User: The target is an endonuclease from the Terrabacteria group, possibly just one domain of it: MSFVYLLHFDQPIAPGKHTTQHYIGYANDLAARLQEHECGRGARLTQVARARGIGWVVARLWHGDRGLERRLKNRKEAPDLCPICGRALLVRYADEIPAVDIERHVMPF
The starting design is an 83-residue minibinder: DEPELLARGINFIRSPRGFEMGKEEARRRIAEIEDPEERRRFERLFEESLDDPMRLLVLAFDVFGIEGFIELYREFREELRRQ

Predicted starting complex, target first:
Amino acid sequence: MSFVYLLHFDQPIAPGKHTTQHYIGYANDLAARLQEHECGRGARLTQVARARGIGWVVARLWHGDRGLERRLKNRKEAPDLCPICGRALLVRYADEIPAVDIERHVMPF
Amino acid sequence: DEPELLARGINFIRSPRGFEMGKEEARRRIAEIEDPEERRRFERLFEESLDDPMRLLVLAFDVFGIEGFIELYREFREELRRQ
Repeated sequence: MSFVYLLHFDQPIAPGKHTTQHYIGYANDLAARLQEHECGRGARLTQVARARGIGWVVARLWHGDRGLERRLKNRKEAPDLCPICGRALLVRYADEIPAVDIERHVMPF
Repeated sequence: DEPELLARGINFIRSPRGFEMGKEEARRRIAEIEDPEERRRFERLFEESLDDPMRLLVLAFDVFGIEGFIELYREFREELRRQ
């Protein structure tokens, strides 16, 4: 079973005028791919985030293939896909709003 | 197949409290394995996961599958609500 995933970085990777804060990826083996990101053998963006001490969470998952990944990456508005960044737009996802979080360090979705 | 719960479970196991709860559950489950060869294999994998939540996640997916991991996360959530 394959997944498309959206990572949300705790702060922008390039904080100047450019505010990249998300990474969209694809995995046939989700846990193994996420481990690669955590250990520094993942994508360039997660390697940069690690080097700068920027953490991330898995903000969203989809069941999907490389076609879905390509379509989502081709969107120029990754924050609109992110439930963390899109809190002002939560009306569109009212039935998907996360339940009360267990701990502060657990993401709110 | 609940992608939202899966994402929440993954993020939970990466948290300090979730990691400790995951390790405690893994110890319990491994101790229950009757086949000595299989038990020793998982004991070795668990030792490699003691300081790495992502290795623990890989182990949990290997043992329980994705659906089983989601059910385990639901159980952890209920345990926290009771306490």
How does it sit?

Model: Binder helix 1 lies along the target's strand residues Phe3, Trp56, Val57, Val58, Leu61 and His63, and also reaches target Leu30, Leu34, Glu38 and Phe109. Binder helix 4 rests on the target helix running through Ala31 to Glu38, and helix 5 meets target Phe3. All structures and outcomes here are computed, and none has been checked by experiment.

User: What does p.Arg17His do in the binder?

Model: Arg17, in helix 2, has no stable contact with the target. The substitution is computed to be unfavorable. His17 makes none either, and the binder shifts, so direct contacts do not explain the result. The starting design remains the parent sequence, the best so far and the basis for the next variant.

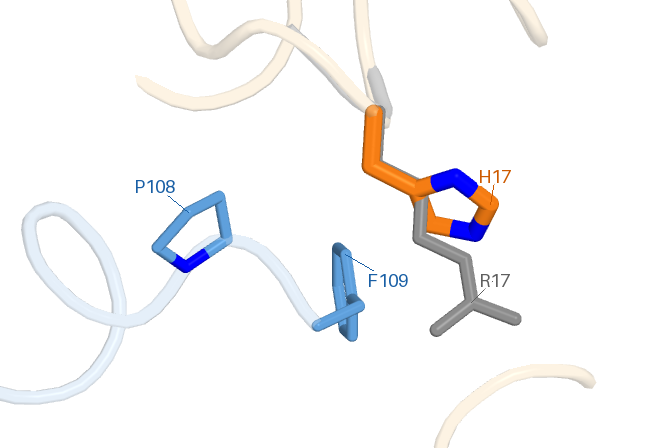
The p.Arg17His site with target Pro108 and Phe109, showing the old side chain in gray, the new one in orange and target residues in blue. Dashes in these pictures mark polar contacts in a single prediction; the text counts only contacts that most of the models share.

User: And p.Ile66Asp?

Model: Ile66, in helix 5, packs against target Phe3. This variant is computed to be strongly unfavorable and is dropped. No reliable pose emerges, probably because a charged carboxylate is a poor partner for an aromatic face.

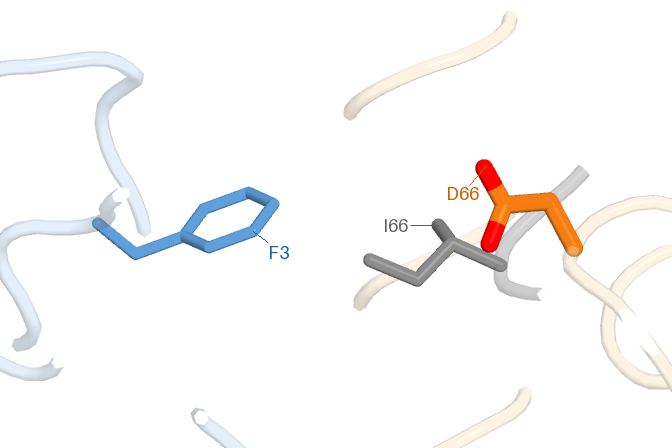
Close-up of p.Ile66Asp with target Phe3.

User: What about p.Asp1Phe?

Model: Asp1 sits at the binder's N terminus, with no lasting hold on the target. Phenylalanine here is computed to be highly unfavorable, so aspartate stays. The binder cannot be placed with confidence, and no lost contact accounts for that.

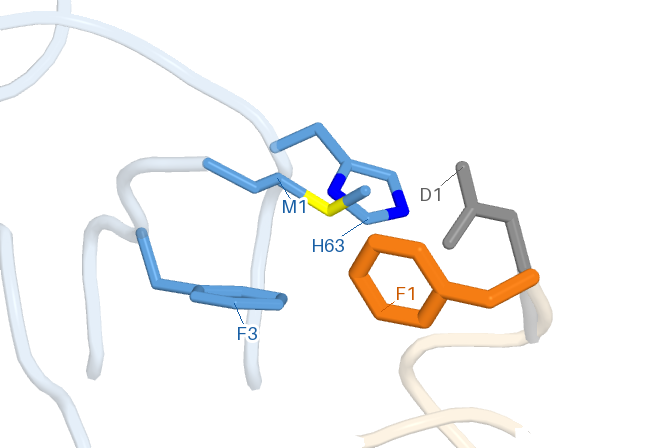
The p.Asp1Phe site with target Met1, Phe3 and His63.

User: How does p.Leu6Ala fare?

Model: Leu6, in helix 1, lies against target Phe3 and Leu61. Shortening it is computed to be very unfavorable, and leucine is kept. The pose becomes uncertain; a methyl group likely cannot fill the space between those hydrophobic side chains.

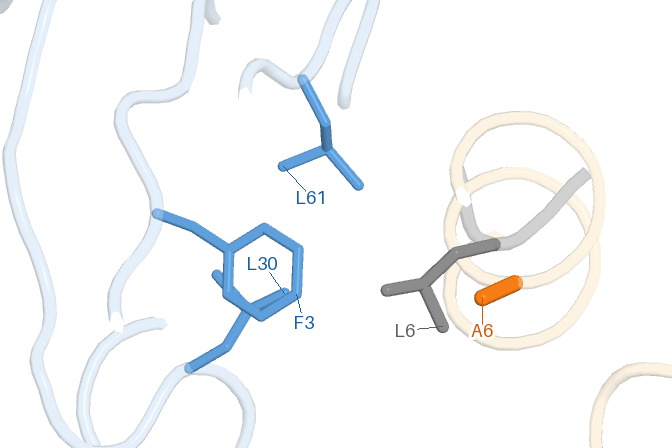
Close-up of p.Leu6Ala with target Phe3, Leu30 and Leu61.

User: What happens with p.Arg77Ser?

Model: Arg77, in helix 5, does not consistently touch the target. The change is computed to be roughly neutral and is not adopted. The pose shifts, but Ser77 is also out of contact, suggesting that this side chain contributes little to the interface.

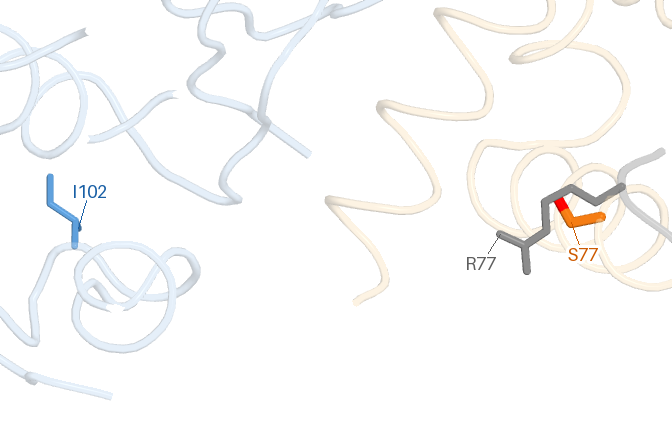
The p.Arg77Ser site with target Ile102.

User: And p.Arg8Ile?

Model: Arg8, in helix 1, rests on Phe109, the target's C-terminal residue. The variant is computed to be strongly unfavorable, leaving the parent sequence unchanged. It has no dependable pose. Arginine's long chain and flat, charged tip may suit an aromatic ring in a way that short, branched isoleucine cannot.

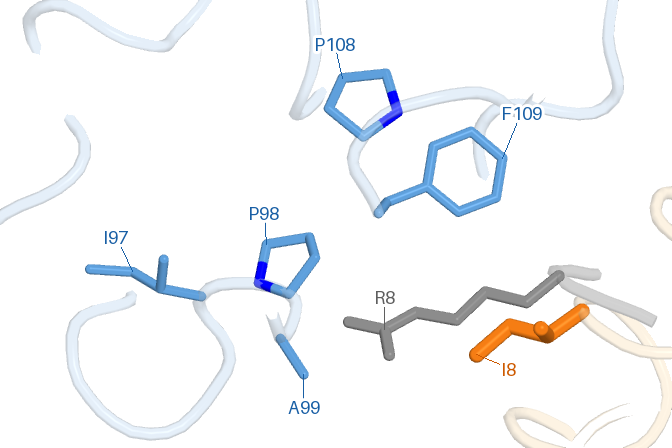
Close-up of p.Arg8Ile with target Ile97, Pro98, Ala99, Pro108 and Phe109.

User: What does p.Arg55Asn do?

Model: Arg55, in helix 4, only grazes target Gln35. Asparagine is computed to make little difference, so arginine stays. Asn55 hydrogen-bonds to target Gln35 in a shifted pose, but a bond at the interface's edge may gain little over bonding to water.

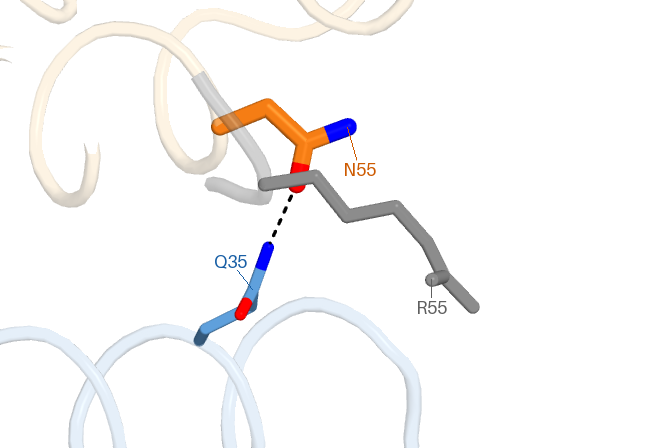
The p.Arg55Asn site with target Gln35.

User: How about p.Asn11Leu?

Model: Asn11, in helix 1, packs against target Val57 and Val58 and hydrogen-bonds to the backbone of the latter. This substitution is computed to be highly unfavorable and is discarded. No clear placement is found. Leucine is similar in size but has no amide, so it probably leaves a target backbone group without a partner.

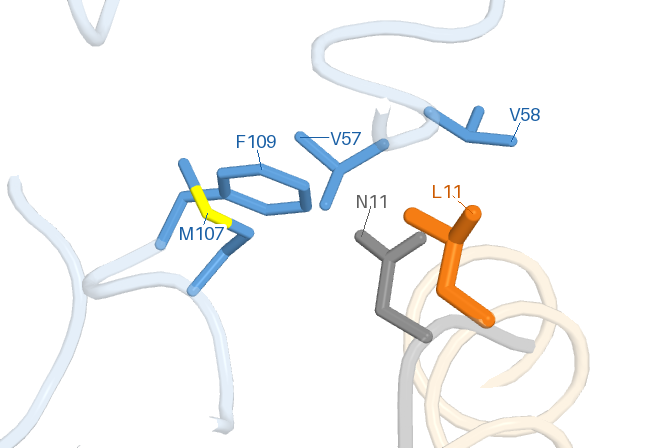
Close-up of p.Asn11Leu with target Val57, Val58, Met107 and Phe109.

User: What about p.Ile66Val?

Model: This takes one carbon from the isoleucine lying against target Phe3. The effect is computed to be about neutral, and Ile66 is retained. The binder shifts, and Val66 just brushes target Phe3. Unlike aspartate, valine keeps a branched hydrophobic surface, which appears to be enough.

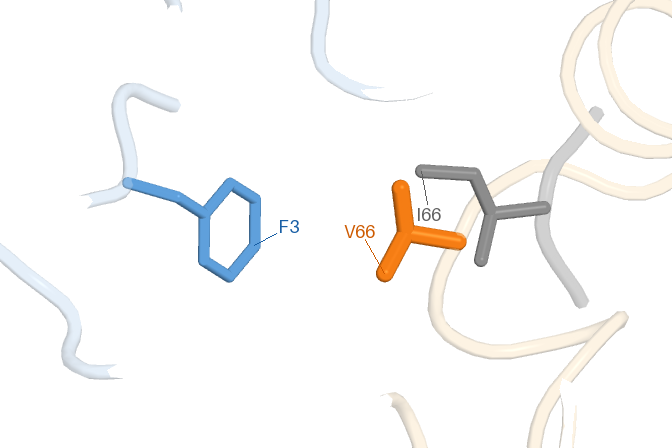
The p.Ile66Val site with target Phe3.

User: And p.Arg14Val?

Model: Arg14, in helix 1, forms a salt bridge with target Glu38 and a hydrogen bond to the backbone of target Trp56. Replacing it is computed to be very unfavorable, so it stays. The variant lacks a trustworthy pose, presumably because valine can supply neither interaction.

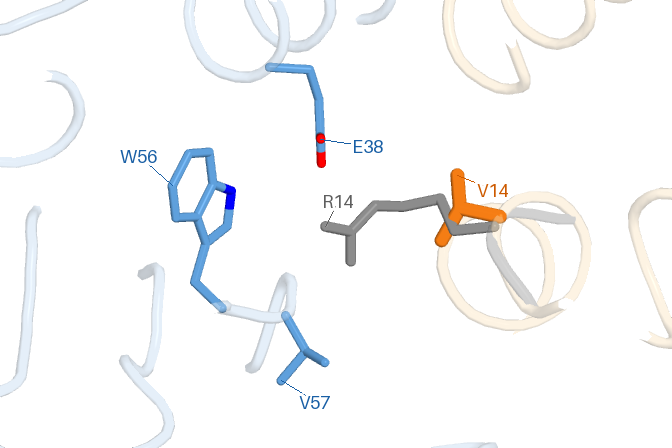
Close-up of p.Arg14Val with target Glu38, Trp56 and Val57.

User: How does p.Arg55Val compare?

Model: The parent's Arg55 has only its glancing contact with target Gln35. Valine is computed to be unfavorable and is not kept. It grazes the same residue, so the contacts offer no explanation. Valine may be a poor fit for a partly exposed position where arginine and asparagine can interact with water.

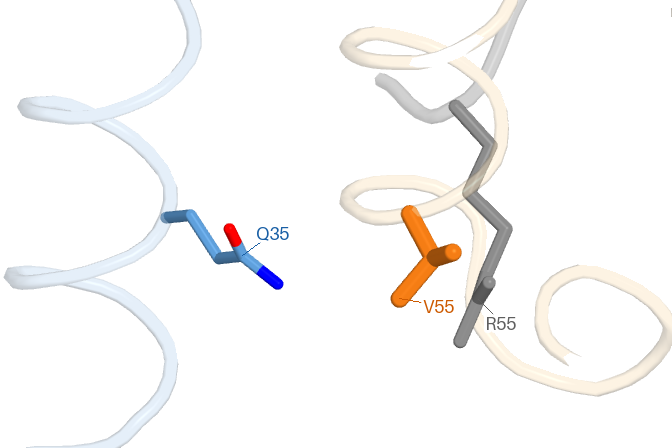
The p.Arg55Val site with target Gln35.

User: What does p.Met54Gly do?

Model: Met54, in helix 4, packs against target Leu34, Gln35 and Glu38. Removing its side chain is computed to be favorable, and this variant becomes the parent sequence. The pose shifts, and the Gly54 backbone hydrogen-bonds to target Glu38. Binder Arg14 now also packs against that glutamate and binder Arg55 against target Gln35, although binder Asp52 comes near Glu38's like charge. Losing the bulk may let the helices settle together more comfortably.

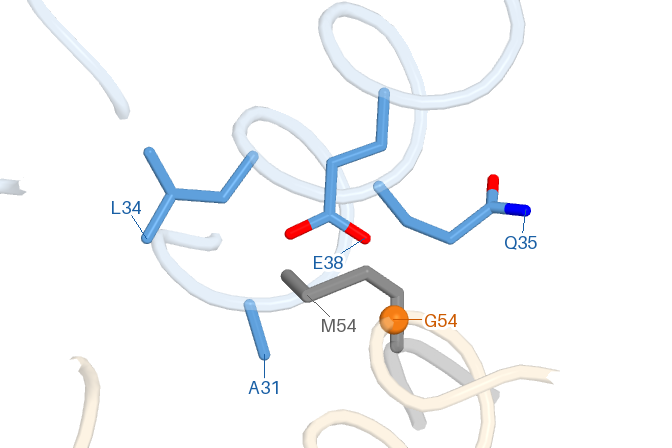
Close-up of p.Met54Gly with target Ala31, Leu34, Gln35 and Glu38.

User: And p.Tyr73Gln?

Model: Tyr73, in helix 5, makes no persistent target contact. Against the new parent sequence, glutamine is computed to be strongly unfavorable and is rejected. The pose is unreliable, which the interface contacts do not explain; the ring might support the binder's own fold.

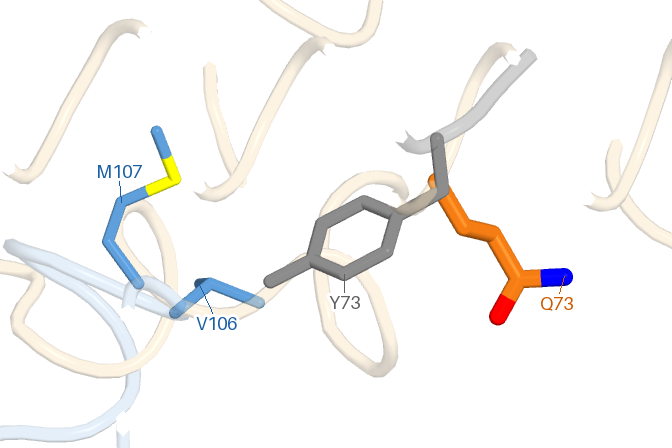
The p.Tyr73Gln site with target Val106 and Met107.

User: What about p.Arg14Ile?

Model: Arg14 now packs against target Glu38 as well as making its salt bridge and its bond to the target Trp56 backbone. Isoleucine is computed to be highly unfavorable, so arginine remains. As with valine, no convincing pose appears, suggesting that hydrophobic bulk cannot replace arginine's reach, charge and hydrogen bonding.

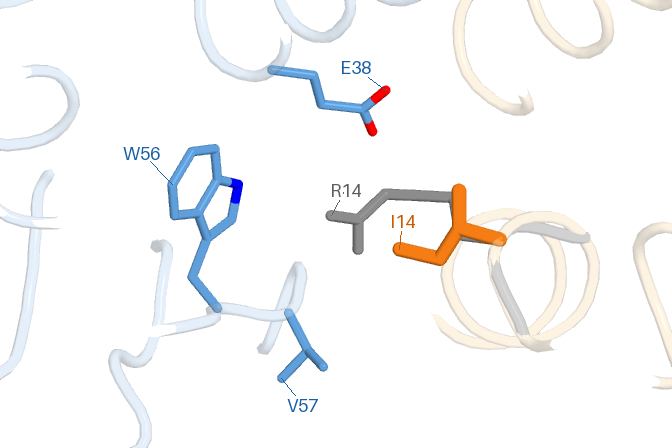
Close-up of p.Arg14Ile with target Glu38, Trp56 and Val57.

User: How does p.Pro3Val fare?

Model: Pro3, early in helix 1, sits against target Leu61 and His63. This substitution is computed to be strongly favorable and joins Gly54 in the parent sequence. Val3 touches the same residues, but the binder shifts, bringing its Phe12 and Ser15 onto target Phe109. Around target Glu38, the Gly54 hydrogen bond and Arg14's packing disappear, as does the close approach of binder Asp52; the salt bridge survives. Replacing the rigid ring may let helix 1 seat better along its length.

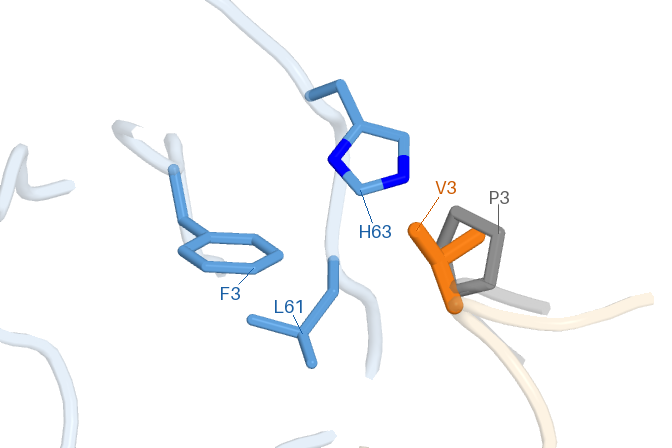
The p.Pro3Val site with target Phe3, Leu61 and His63.

User: What happens with p.Ile66Gly?

Model: Ile66 still lies against target Phe3. Glycine there is computed to be very unfavorable and is not carried forward. Gly66 has no stable target contact, the pose shifts, and binder Arg14 stops packing against target Trp56. Together with the aspartate and valine results, this points to a need for a hydrophobic side chain.

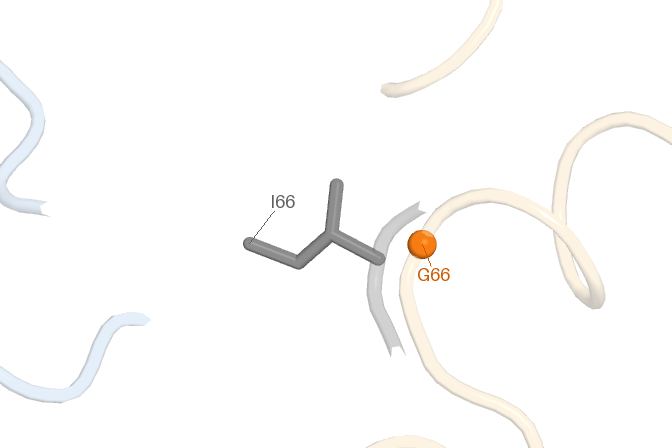
Close-up of p.Ile66Gly, with no target residue near enough to be drawn.

User: And p.Gly54Glu?

Model: In the current parent sequence, Gly54 lightly touches target Gln35 and Glu38. The variant is computed to be strongly unfavorable, so glycine stays. The binder takes a different pose, with Glu54 just grazing target Gly55. Glutamate likely restores unwanted bulk while placing a negative charge beside target Glu38.

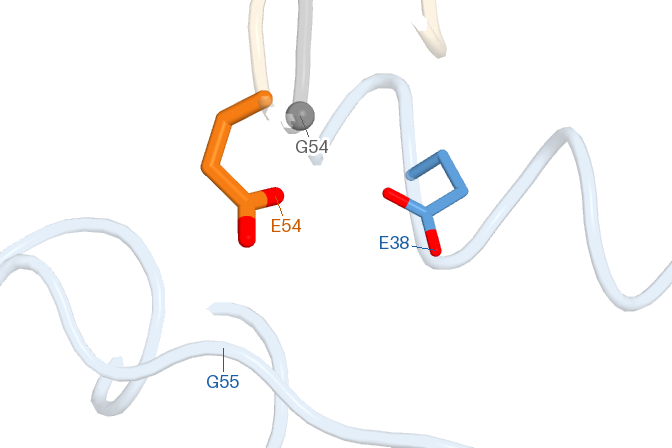
The p.Gly54Glu site with target Glu38 and Gly55.

User: What does p.Arg55Glu do?

Model: Arg55 is again only brushing target Gln35. Reversing its charge is computed to be unfavorable, and arginine is retained. Glu55 hydrogen-bonds to target Gln35, as asparagine does, so that bond alone does not predict the outcome. Added negative charge in the neighborhood of target Glu38 may be the cost.

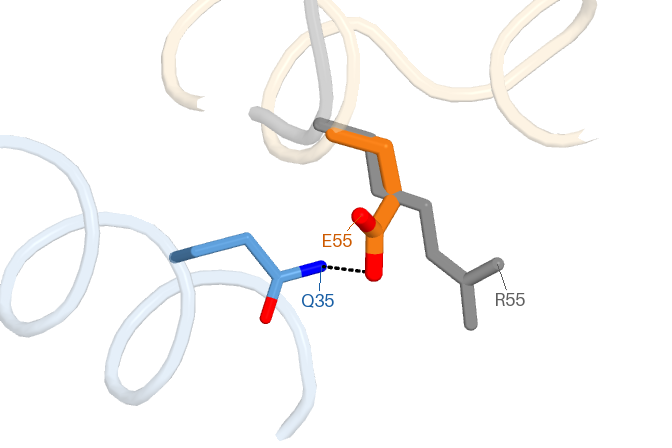
Close-up of p.Arg55Glu with target Gln35.

User: Which design comes out best overall?

Model: It is p.Pro3Val+p.Met54Gly, computed to be strongly favorable relative to the start, with a confidently predicted interface: DEVELLARGINFIRSPRGFEMGKEEARRRIAEIEDPEERRRFERLFEESLDDPGRLLVLAFDVFGIEGFIELYREFREELRRQ

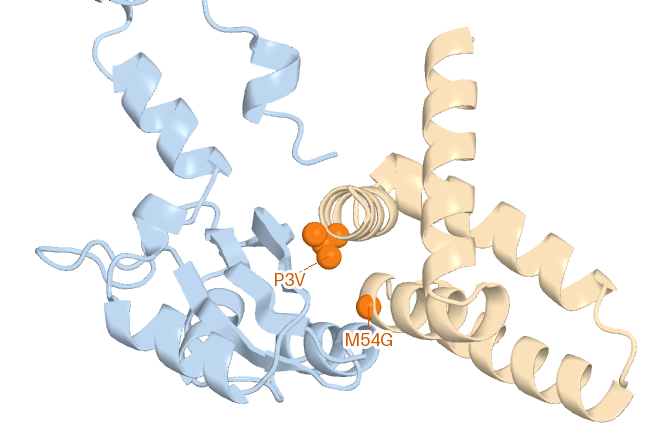
The whole final complex, with the target in pale blue, the binder in pale orange and the side chains that differ from the start as orange spheres.

User: What does this target want from a binder?

Model: The predictions favor a hydrophobic face with well-placed polar anchors. Binder Val3, Leu6 and Ala7 cover target Leu61 and its surroundings, while Leu6 and Ile66 meet target Phe3; valine also serves at 66. Binder Asn11 offers an amide to the backbone of target Val58 and Pro108. Binder Arg14 supplies the long, positive side chain that reaches target Glu38 and the Trp56 backbone, and binder Arg8, Phe12 and Ser15 gather around target Phe109.

Against the target helix, the predictions favor glycine at binder position 54 and arginine or asparagine at 55. Binder Ile10, Leu57, Val58 and Phe61 also pack against this helix, though no variant tests them.

They disfavor acidic residues at binder positions 54, 55 and 66, valine at 55, aliphatic replacements at 8, 11 and 14, and stripping the hydrophobic side chain from 6 or 66. Binder Asp1, Arg17 and Tyr73 are also best left in place, since the substitutions tried there are computed to be unfavorable even though these residues have no stable contact with the target.